# A nanobody against a Pseudomonas DUF3305 protein

Picture a surface built from beta strands and their neighbouring loops, with hydrophobic side chains lying among polar and charged ones. This was the face that our nanobody covered on its target, a DUF3305 domain-containing protein from Pseudomonas. Every structure and binding effect I describe was predicted by computation, not measured.

Here is the target: MKKLEFELQPLRVPSDWTITINNLYEIELTPETAHWFSSSVLLGGARQSTGYCFDSRVEPEGDPKGEFVVEFLTIKYDRKGEPIGDSAKTLEIFRTTCKKKYIEKIEQYMREN

And here is the starting binder: EVQLVESGGGLVQPGGSLTLSCAASGSSISTNYMAWYRQAPGKKRELVAGITFYGRTSYMDSVKGRFTISRDNAKNSVYLQMNSLRAEDTAVYYCTAVVPYAGTGRSENYWGQGTLVTVSS

Computed backbone of the complex, before any changes:
Amino acid sequence: MKKLEFELQPLRVPSDWTITINNLYEIELTPETAHWFSSSVLLGGARQSTGYCFDSRVEPEGDPKGEFVVEFLTIKYDRKGEPIGDSAKTLEIFRTTCKKKYIEKIEQYMREN
Amino acid sequence: EVQLVESGGGLVQPGGSLTLSCAASGSSISTNYMAWYRQAPGKKRELVAGITFYGRTSYMDSVKGRFTISRDNAKNSVYLQMNSLRAEDTAVYYCTAVVPYAGTGRSENYWGQGTLVTVSS
Repeated sequence: MKKLEFELQPLRVPSDWTITINNLYEIELTPETAHWFSSSVLLGGARQSTGYCFDSRVEPEGDPKGEFVVEFLTIKYDRKGEPIGDSAKTLEIFRTTCKKKYIEKIEQYMREN
Repeated sequence: EVQLVESGGGLVQPGGSLTLSCAASGSSISTNYMAWYRQAPGKKRELVAGITFYGRTSYMDSVKGRFTISRDNAKNSVYLQMNSLRAEDTAVYYCTAVVPYAGTGRSENYWGQGTLVTVSS
């Protein structure tokens, strides 16, 4: 896949967080770039030791007038380290049209949890 | 390294149903975002449905209510149930797994070989 035209968005990630999905590039959401924001998940992460995690996307998908939407949640893992289906519990849904606030909110969540 | 093999494609009449399967091997996909993409001849590849490692699903607008993505981590597999099929659903369907690419901090899609779905009367 040819995605090397842009660099990934730099993120401050605490040491025991894992970024599980990273399709967020260092670009702004505009009509010309909207297709780079059409993934169902742009940025997702998890801290398995505590069960805290998040995912995020633009809604509507790939819409240059869309909102960044972040779901913050907890999940449980079984003894083999597998996510337990139906254990997800939403803590907060955060929406913003501002990419900077979207990133800052995610970084704050990772620092505090 | 994960390998993905799709199956279940075929010829079906409009209004019909198919179940696509994606079997993963080489490593567990239990912590990966998984998705189905499709590509019709002469068209750009498009994201059809995605499912997070904890089971939250998403769909492109034209398939909402008709398609269901699911995962079975015990079988290391992902499925796409396609109902009420239409001619415009004709495409090669690809299973993908999103994995971190070592040394760059970015994620890459790993792709299967695809399975052809043809909706025709």

I number residues sequentially along each chain, without an antibody scheme. Each round mutated the parent sequence, meaning the best design up to that point.

## CDR1, CDR2 and the face around target Ile75

We begin with S28G/F53E, a variant that showed poorer predicted binding than the start. In the binder, Ser28 of CDR1 had only grazed target Glu82, while Phe53 of CDR2 had rested against target Ile75 and Pro83. The variant could not be placed reliably, so its contacts were unknown. A charge on that hydrophobic patch seemed the likelier problem, but the two mutations came together, and neither was kept.

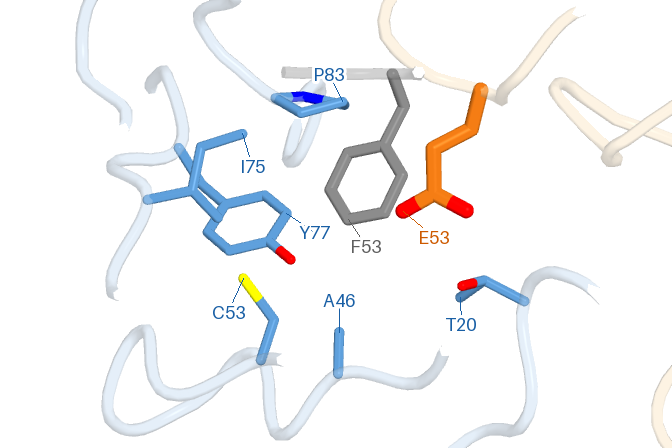
F53E near target Ile75, Tyr77 and Pro83, with the old side chain in gray, the new one in orange and target residues in blue. Here and below, any dashes link polar atoms that lie close in one sampled model; the text follows the consensus of the predictions, so the two can differ.

In round two, the computed affinity of Y54R came out behind that of the parent sequence. Binder Tyr54 had hydrogen-bonded to target Asp55 and lain against Leu73, Ile75 and Ala88. You might expect arginine to suit a nearby aspartate, but no dependable pose emerged. I infer that its charged tip was a poor substitute for a ring among those nonpolar neighbours.

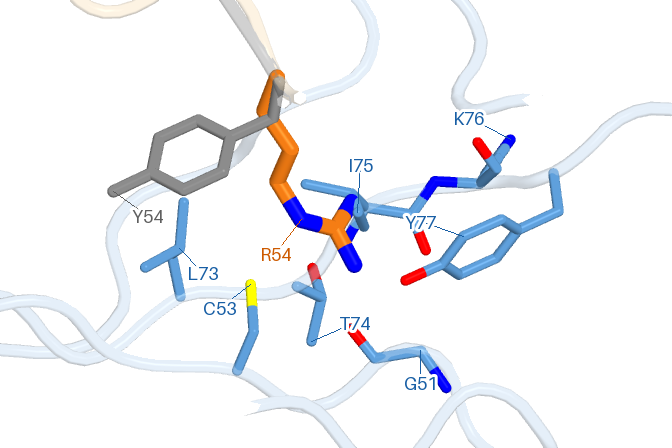
Y54R laid onto the earlier pose, beside target Cys53, Leu73 and Ile75.

## CDR3 near target Asn22

After S107Y, the binder was predicted to hold the target more loosely than the parent sequence did. Binder Ser107 had sat against target Asn22, with hydrogen bonds from both its backbone and its side chain to that residue's backbone. The tyrosine variant had no convincing placement. Perhaps a rigid ring was hard to fit so near the target's main chain.

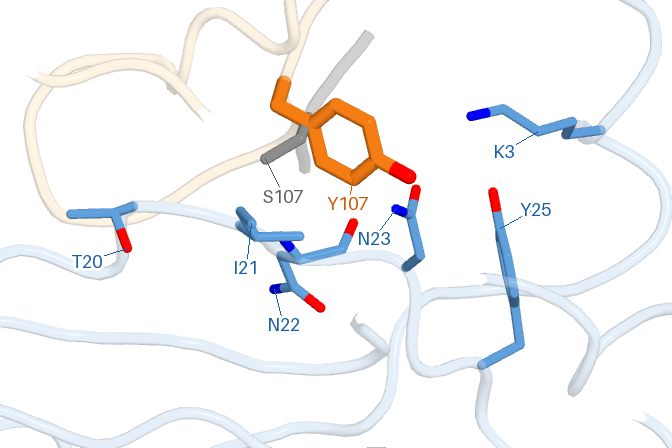
S107Y overlaid on the earlier pose, near target Ile21, Asn22 and Asn23.

Round four modified the binder through E108D, and its modelled affinity held steady. Neither acid at this CDR3 position made a lasting contact with the target, which may be why shortening it mattered little. The backbone-to-backbone bond between binder Ser107 and target Asn22 disappeared without evident cost. The parent sequence stayed as it was.

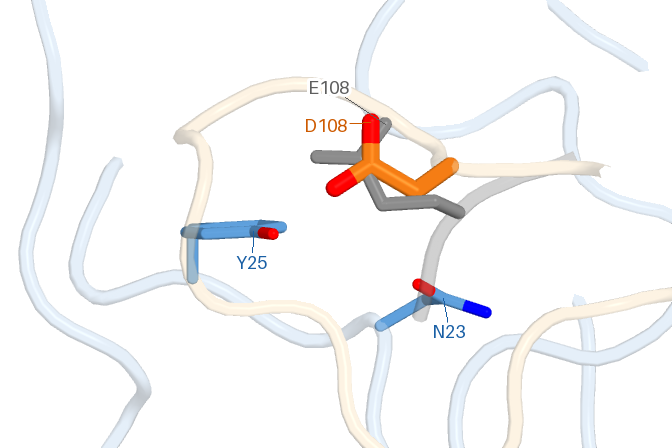
E108D near target Asn23 and Tyr25, with the old binder laid onto the new pose.

## The CDR2 and CDR3 sides of the site

The F53D variant was expected to bind the target worse. This time binder Phe53 changed alone, giving up the ring that had covered target Ile75 and Pro83, and the complex could not be modelled with confidence. Together with the glutamate in round one, this suggested that the patch was a poor home for a carboxylate, which is costly to strip of water.

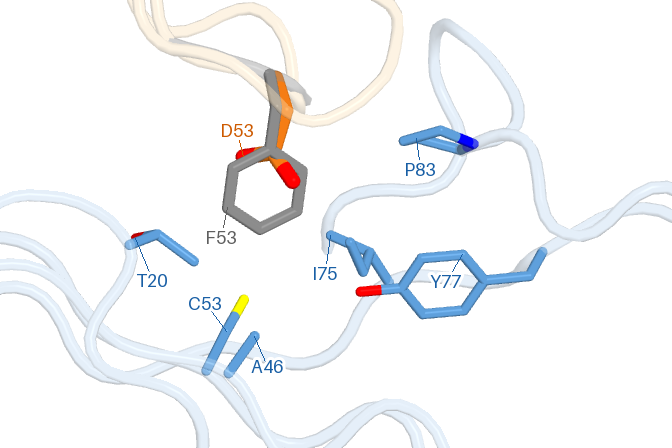
F53D placed on the earlier pose, among target Ala46, Ile75 and Pro83.

Round six, T104L/S107F, showed poorer predicted binding. Binder Thr104 had merely brushed target Leu8, whereas Ser107 had been bonded to target Asn22. No trustworthy structure showed what replaced those contacts. The result fitted the idea that an aromatic ring was awkward at 107, though the leucine could have contributed.

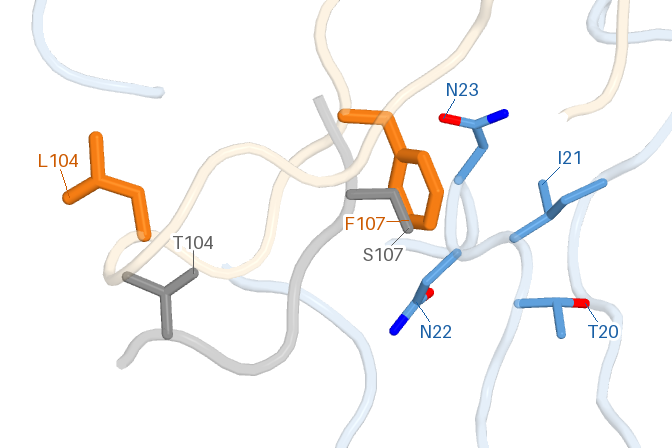
T104L/S107F, with target Thr20, Ile21, Asn22 and Asn23.

Set against the parent sequence, the computed affinity of S107D came out behind. Its pose was uncertain, but bulk could hardly be the whole story for so small a residue. Serine's hydroxyl can donate a hydrogen bond, and a charged aspartate cannot. It may therefore have been a poor partner for the backbone of target Asn22.

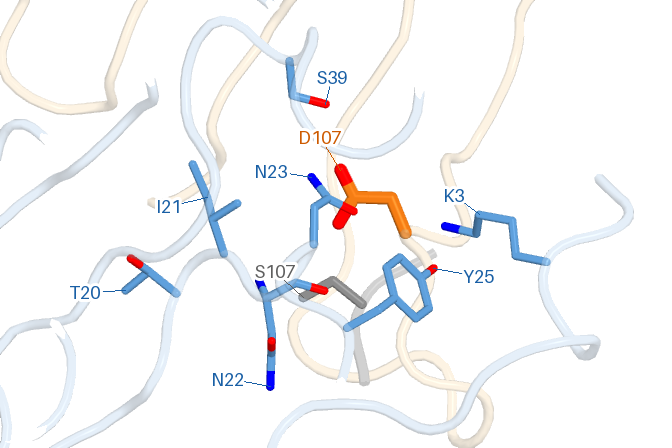
S107D superimposed on the earlier pose, near target Thr20, Asn22 and Asn23.

## CDR2 beside target Asp55 and Glu71

After Y54N, in round eight, the binder's predicted hold was looser than that of the parent sequence. Asparagine can form hydrogen bonds, as binder Tyr54 had with target Asp55, but it offers little nonpolar surface to Leu73, Ile75 and Ala88. Without a reliable model of the variant, lost packing remained an inference.

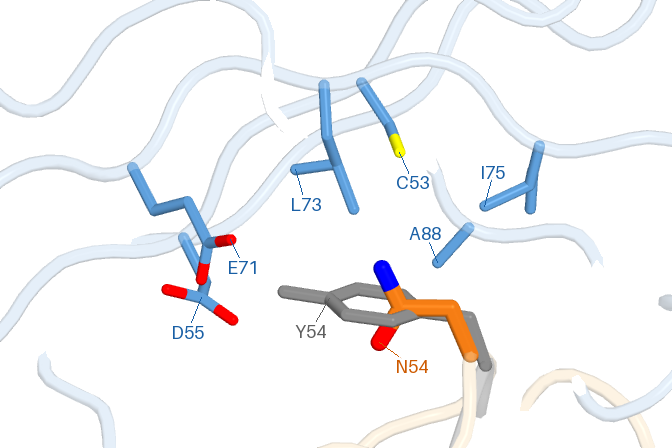
Y54N laid onto the earlier pose, facing target Asp55, Leu73 and Ile75.

The next mutation was R56E, and the modelled affinity fell. Binder Arg56, in CDR2, had leaned on target Glu71 and formed a salt bridge with it. The variant found no well-defined pose. Reversing the charge presumably exchanged attraction for repulsion, especially with target Asp55 also nearby.

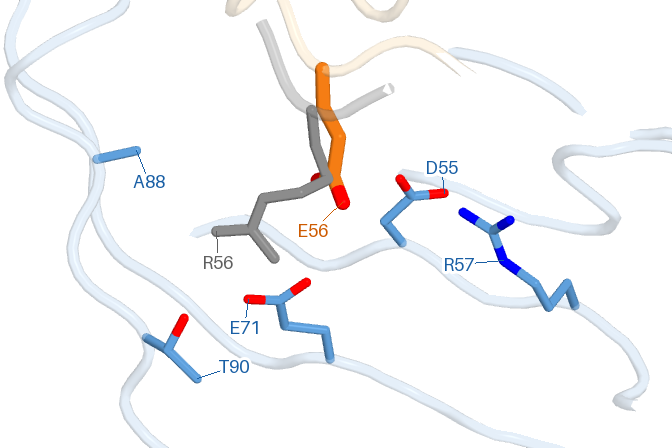
R56E, with target Asp55, Arg57 and Glu71.

The Y54H variant was predicted to bind worse. Histidine kept a ring where binder Tyr54 had met target Leu73 and Ile75, but a smaller and more polar one. Its contacts could not be established, though aromatic character alone was apparently not enough. After ten rounds, the parent sequence was still the starting design.

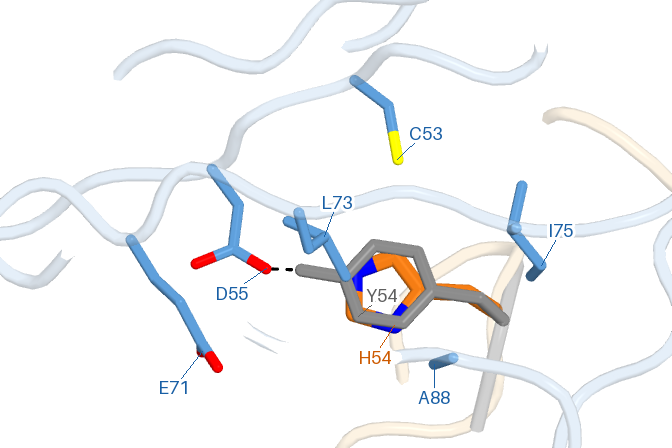
Y54H amid target Asp55, Leu73, Ile75 and Ala88.

## CDR3 along target Ile21 and Asn22

In round eleven, S107L showed essentially unchanged predicted binding. Binder Leu107 gave up serine's hydrogen bonds and lay against target Ile21 and Asn22. The pose shifted, and binder Tyr101 gained both packing and a backbone-to-backbone hydrogen bond with target Ile19. These gains may have balanced the losses, and the mutation was not carried forward.

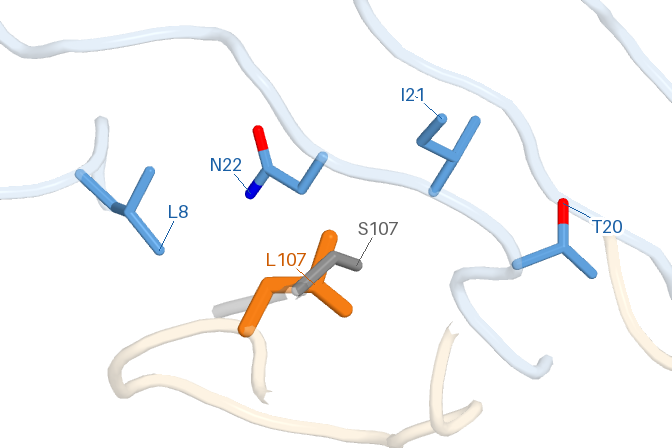
S107L next to target Thr20, Ile21 and Asn22.

The computed affinity of S107Q came out far ahead, and this variant became the parent sequence. Binder Gln107 still touched target Asn22 and hydrogen-bonded to its backbone, although the bond between the two main chains was gone. Elsewhere, binder Phe53 reached target Tyr77, and binder Pro100 met target Thr18.

Why glutamine? My reading is that it combined flexibility with a neutral hydrogen-bond donor, a pairing that the rings, aspartate and leucine did not offer. Still, the local contacts alone did not explain so large a gain.

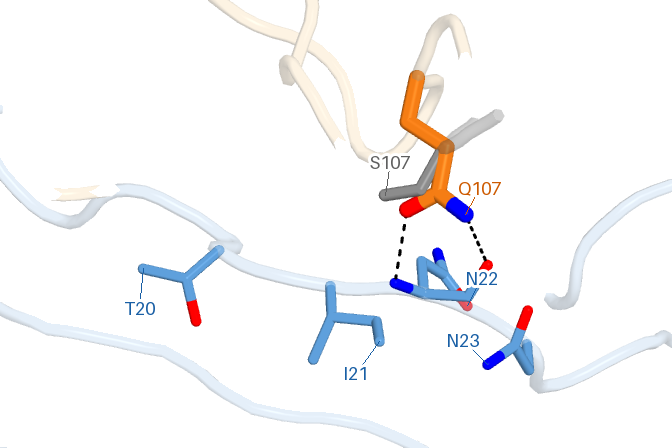
S107Q alongside target Ile21, Asn22 and Asn23.

## CDR2 against target Leu73 and Ile75

After Y54I, the binder was predicted to hold on about as tightly as the new parent sequence. Binder Ile54 kept the packing against target Leu73 and Ile75 but lost the hydrogen bond to Asp55, and binder Phe53 lost touch with target Tyr77. Recall that arginine, asparagine and histidine had all fared worse here, albeit in an earlier background. Hydrophobic contact thus seemed to matter more than the hydrogen bond. Tyrosine stayed.

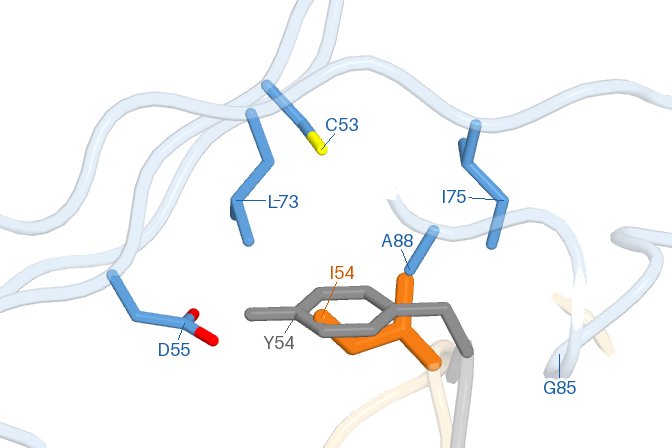
Y54I, with target Asp55, Leu73 and Ile75.

## CDR3 and the loop around target Leu11

Round fourteen introduced G105L, and the modelled affinity rose sharply. Binder Gly105 had offered only a backbone hydrogen bond to target Asn22. Leucine preserved that bond and added contact with target Pro10 and Leu11. Covering this nonpolar stretch of loop, with no existing bond sacrificed, plausibly explained the gain. Leu105 joined Gln107 in the parent sequence.

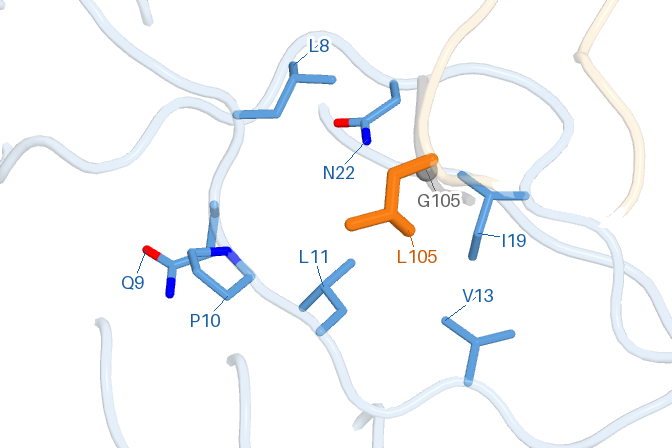
G105L beside target Pro10, Leu11 and Asn22.

The L105G/R106E variant showed far poorer predicted binding. Returning to glycine kept the backbone bond to target Asn22 but removed the packing against Pro10 and Leu11. Meanwhile, binder Arg106 had formed a salt bridge with target Glu7, whereas Glu106 only skimmed target Leu8. Either loss could have hurt, and this round could not separate them.

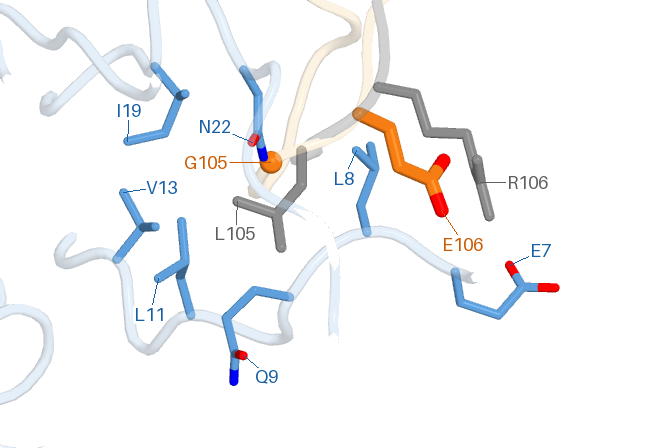
L105G/R106E near target Glu7, Leu8, Leu11 and Asn22.

## CDR2 between target Ser40 and Glu71

The computed affinity of R56K/S58F, set against the parent sequence, came out ahead, and both mutations were kept. Binder Lys56 retained the salt bridges that arginine had by then been making with target Asp55 and Glu71, and it also nestled against Asp55. At binder position 58, a hydrogen bond to target Ser40 gave way to a ring lying across Ser40, Val41 and Arg57. Broader packing with the positive charge preserved was a reasonable explanation, but neither mutation was tested alone.

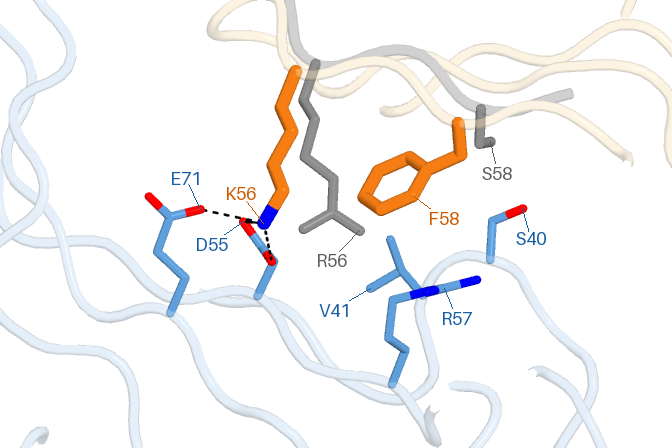
R56K/S58F, with target Ser40, Val41, Asp55, Arg57 and Glu71.

## CDR3 and CDR1 near target Leu11 and Ile21

After L105G on its own, the binder was predicted to hold the target more loosely than the parent sequence. The backbone bond to target Asn22 survived, while the contact with target Leu11 vanished, pointing to the value of the leucine side chain. The drop was smaller than with L105G/R106E, suggesting that the charge reversal had carried its own cost, although the parent sequences differed.

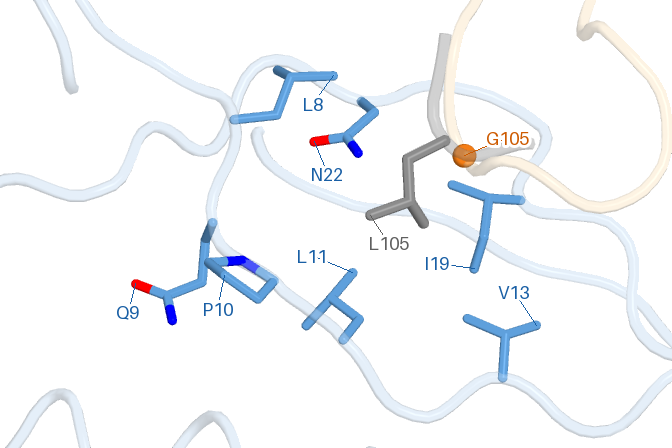
L105G by target Pro10, Leu11 and Asn22.

Round eighteen modified the binder through Y33L/L105Q, and its modelled affinity fell steeply. In CDR1, Tyr33 had touched target Ile21 and Val41, whereas Leu33 reached only Ile21. Binder Gln105 lay against target Pro10 and Leu11, hydrogen-bonded to the backbones of Gln9 and Leu11, and added a bond to Asn22 alongside the existing backbone one.

The pose also shifted. Binder Phe53 traded target Ile75 for Tyr77, binder Phe58 left target Arg57, and binder Val98 left target Ile21. Target Glu61 gained a salt bridge with binder Lys64 but also came near the like charge of binder Asp61. The new polar bonds apparently did not repay the disturbed packing, though I cannot assign the damage to either mutation alone.

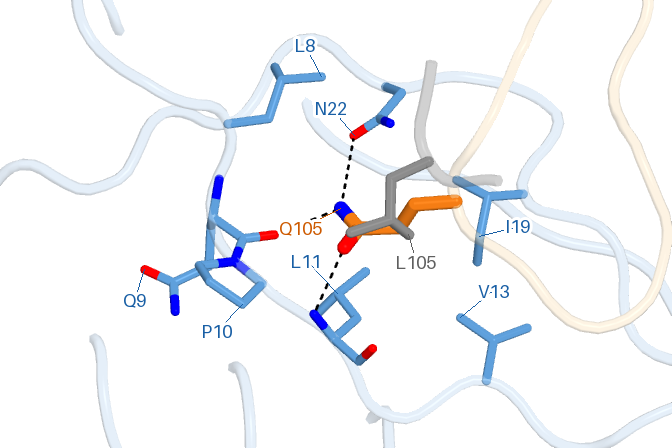
L105Q among target Gln9, Pro10, Leu11 and Asn22.

## The whole interface

The best design overall came from round sixteen. It carried R56K/S58F/G105L/S107Q, had a confidently modelled interface, and was predicted to bind far better than the start.

Here is its sequence: EVQLVESGGGLVQPGGSLTLSCAASGSSISTNYMAWYRQAPGKKRELVAGITFYGKTFYMDSVKGRFTISRDNAKNSVYLQMNSLRAEDTAVYYCTAVVPYAGTLRQENYWGQGTLVTVSS

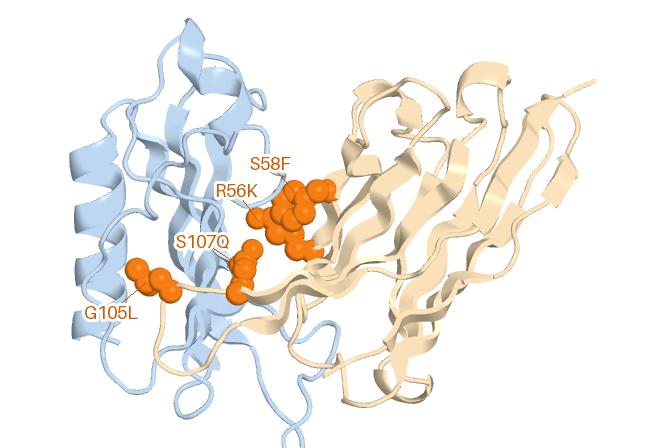
The final complex, with the target in pale blue, the binder in pale orange and the side chains that differ from the start as orange spheres.

So what did this target want from a binder? In CDR3, the predictions favored leucine at 105, covering target Leu11, and glutamine at 107, bonding to the backbone of target Asn22. Each gave a large predicted gain as a single mutation.

In CDR2, they favored phenylalanine at 53 against target Ala46, Ile75 and Pro83, a hydrophobic body such as tyrosine or isoleucine at 54, and a positive charge at 56 facing target Asp55 and Glu71. With evidence only from paired mutations, they also favored binder Phe58 over target Ser40 and Val41, binder Tyr33 across target Ile21 and Val41, and arginine at binder position 106.

The binder choices to avoid, by these predictions, were acids at 53, 56 and 107, and possibly 106; strongly polar replacements at 54; aromatic rings at 107; and a glycine at 105 that left the target's loop uncovered.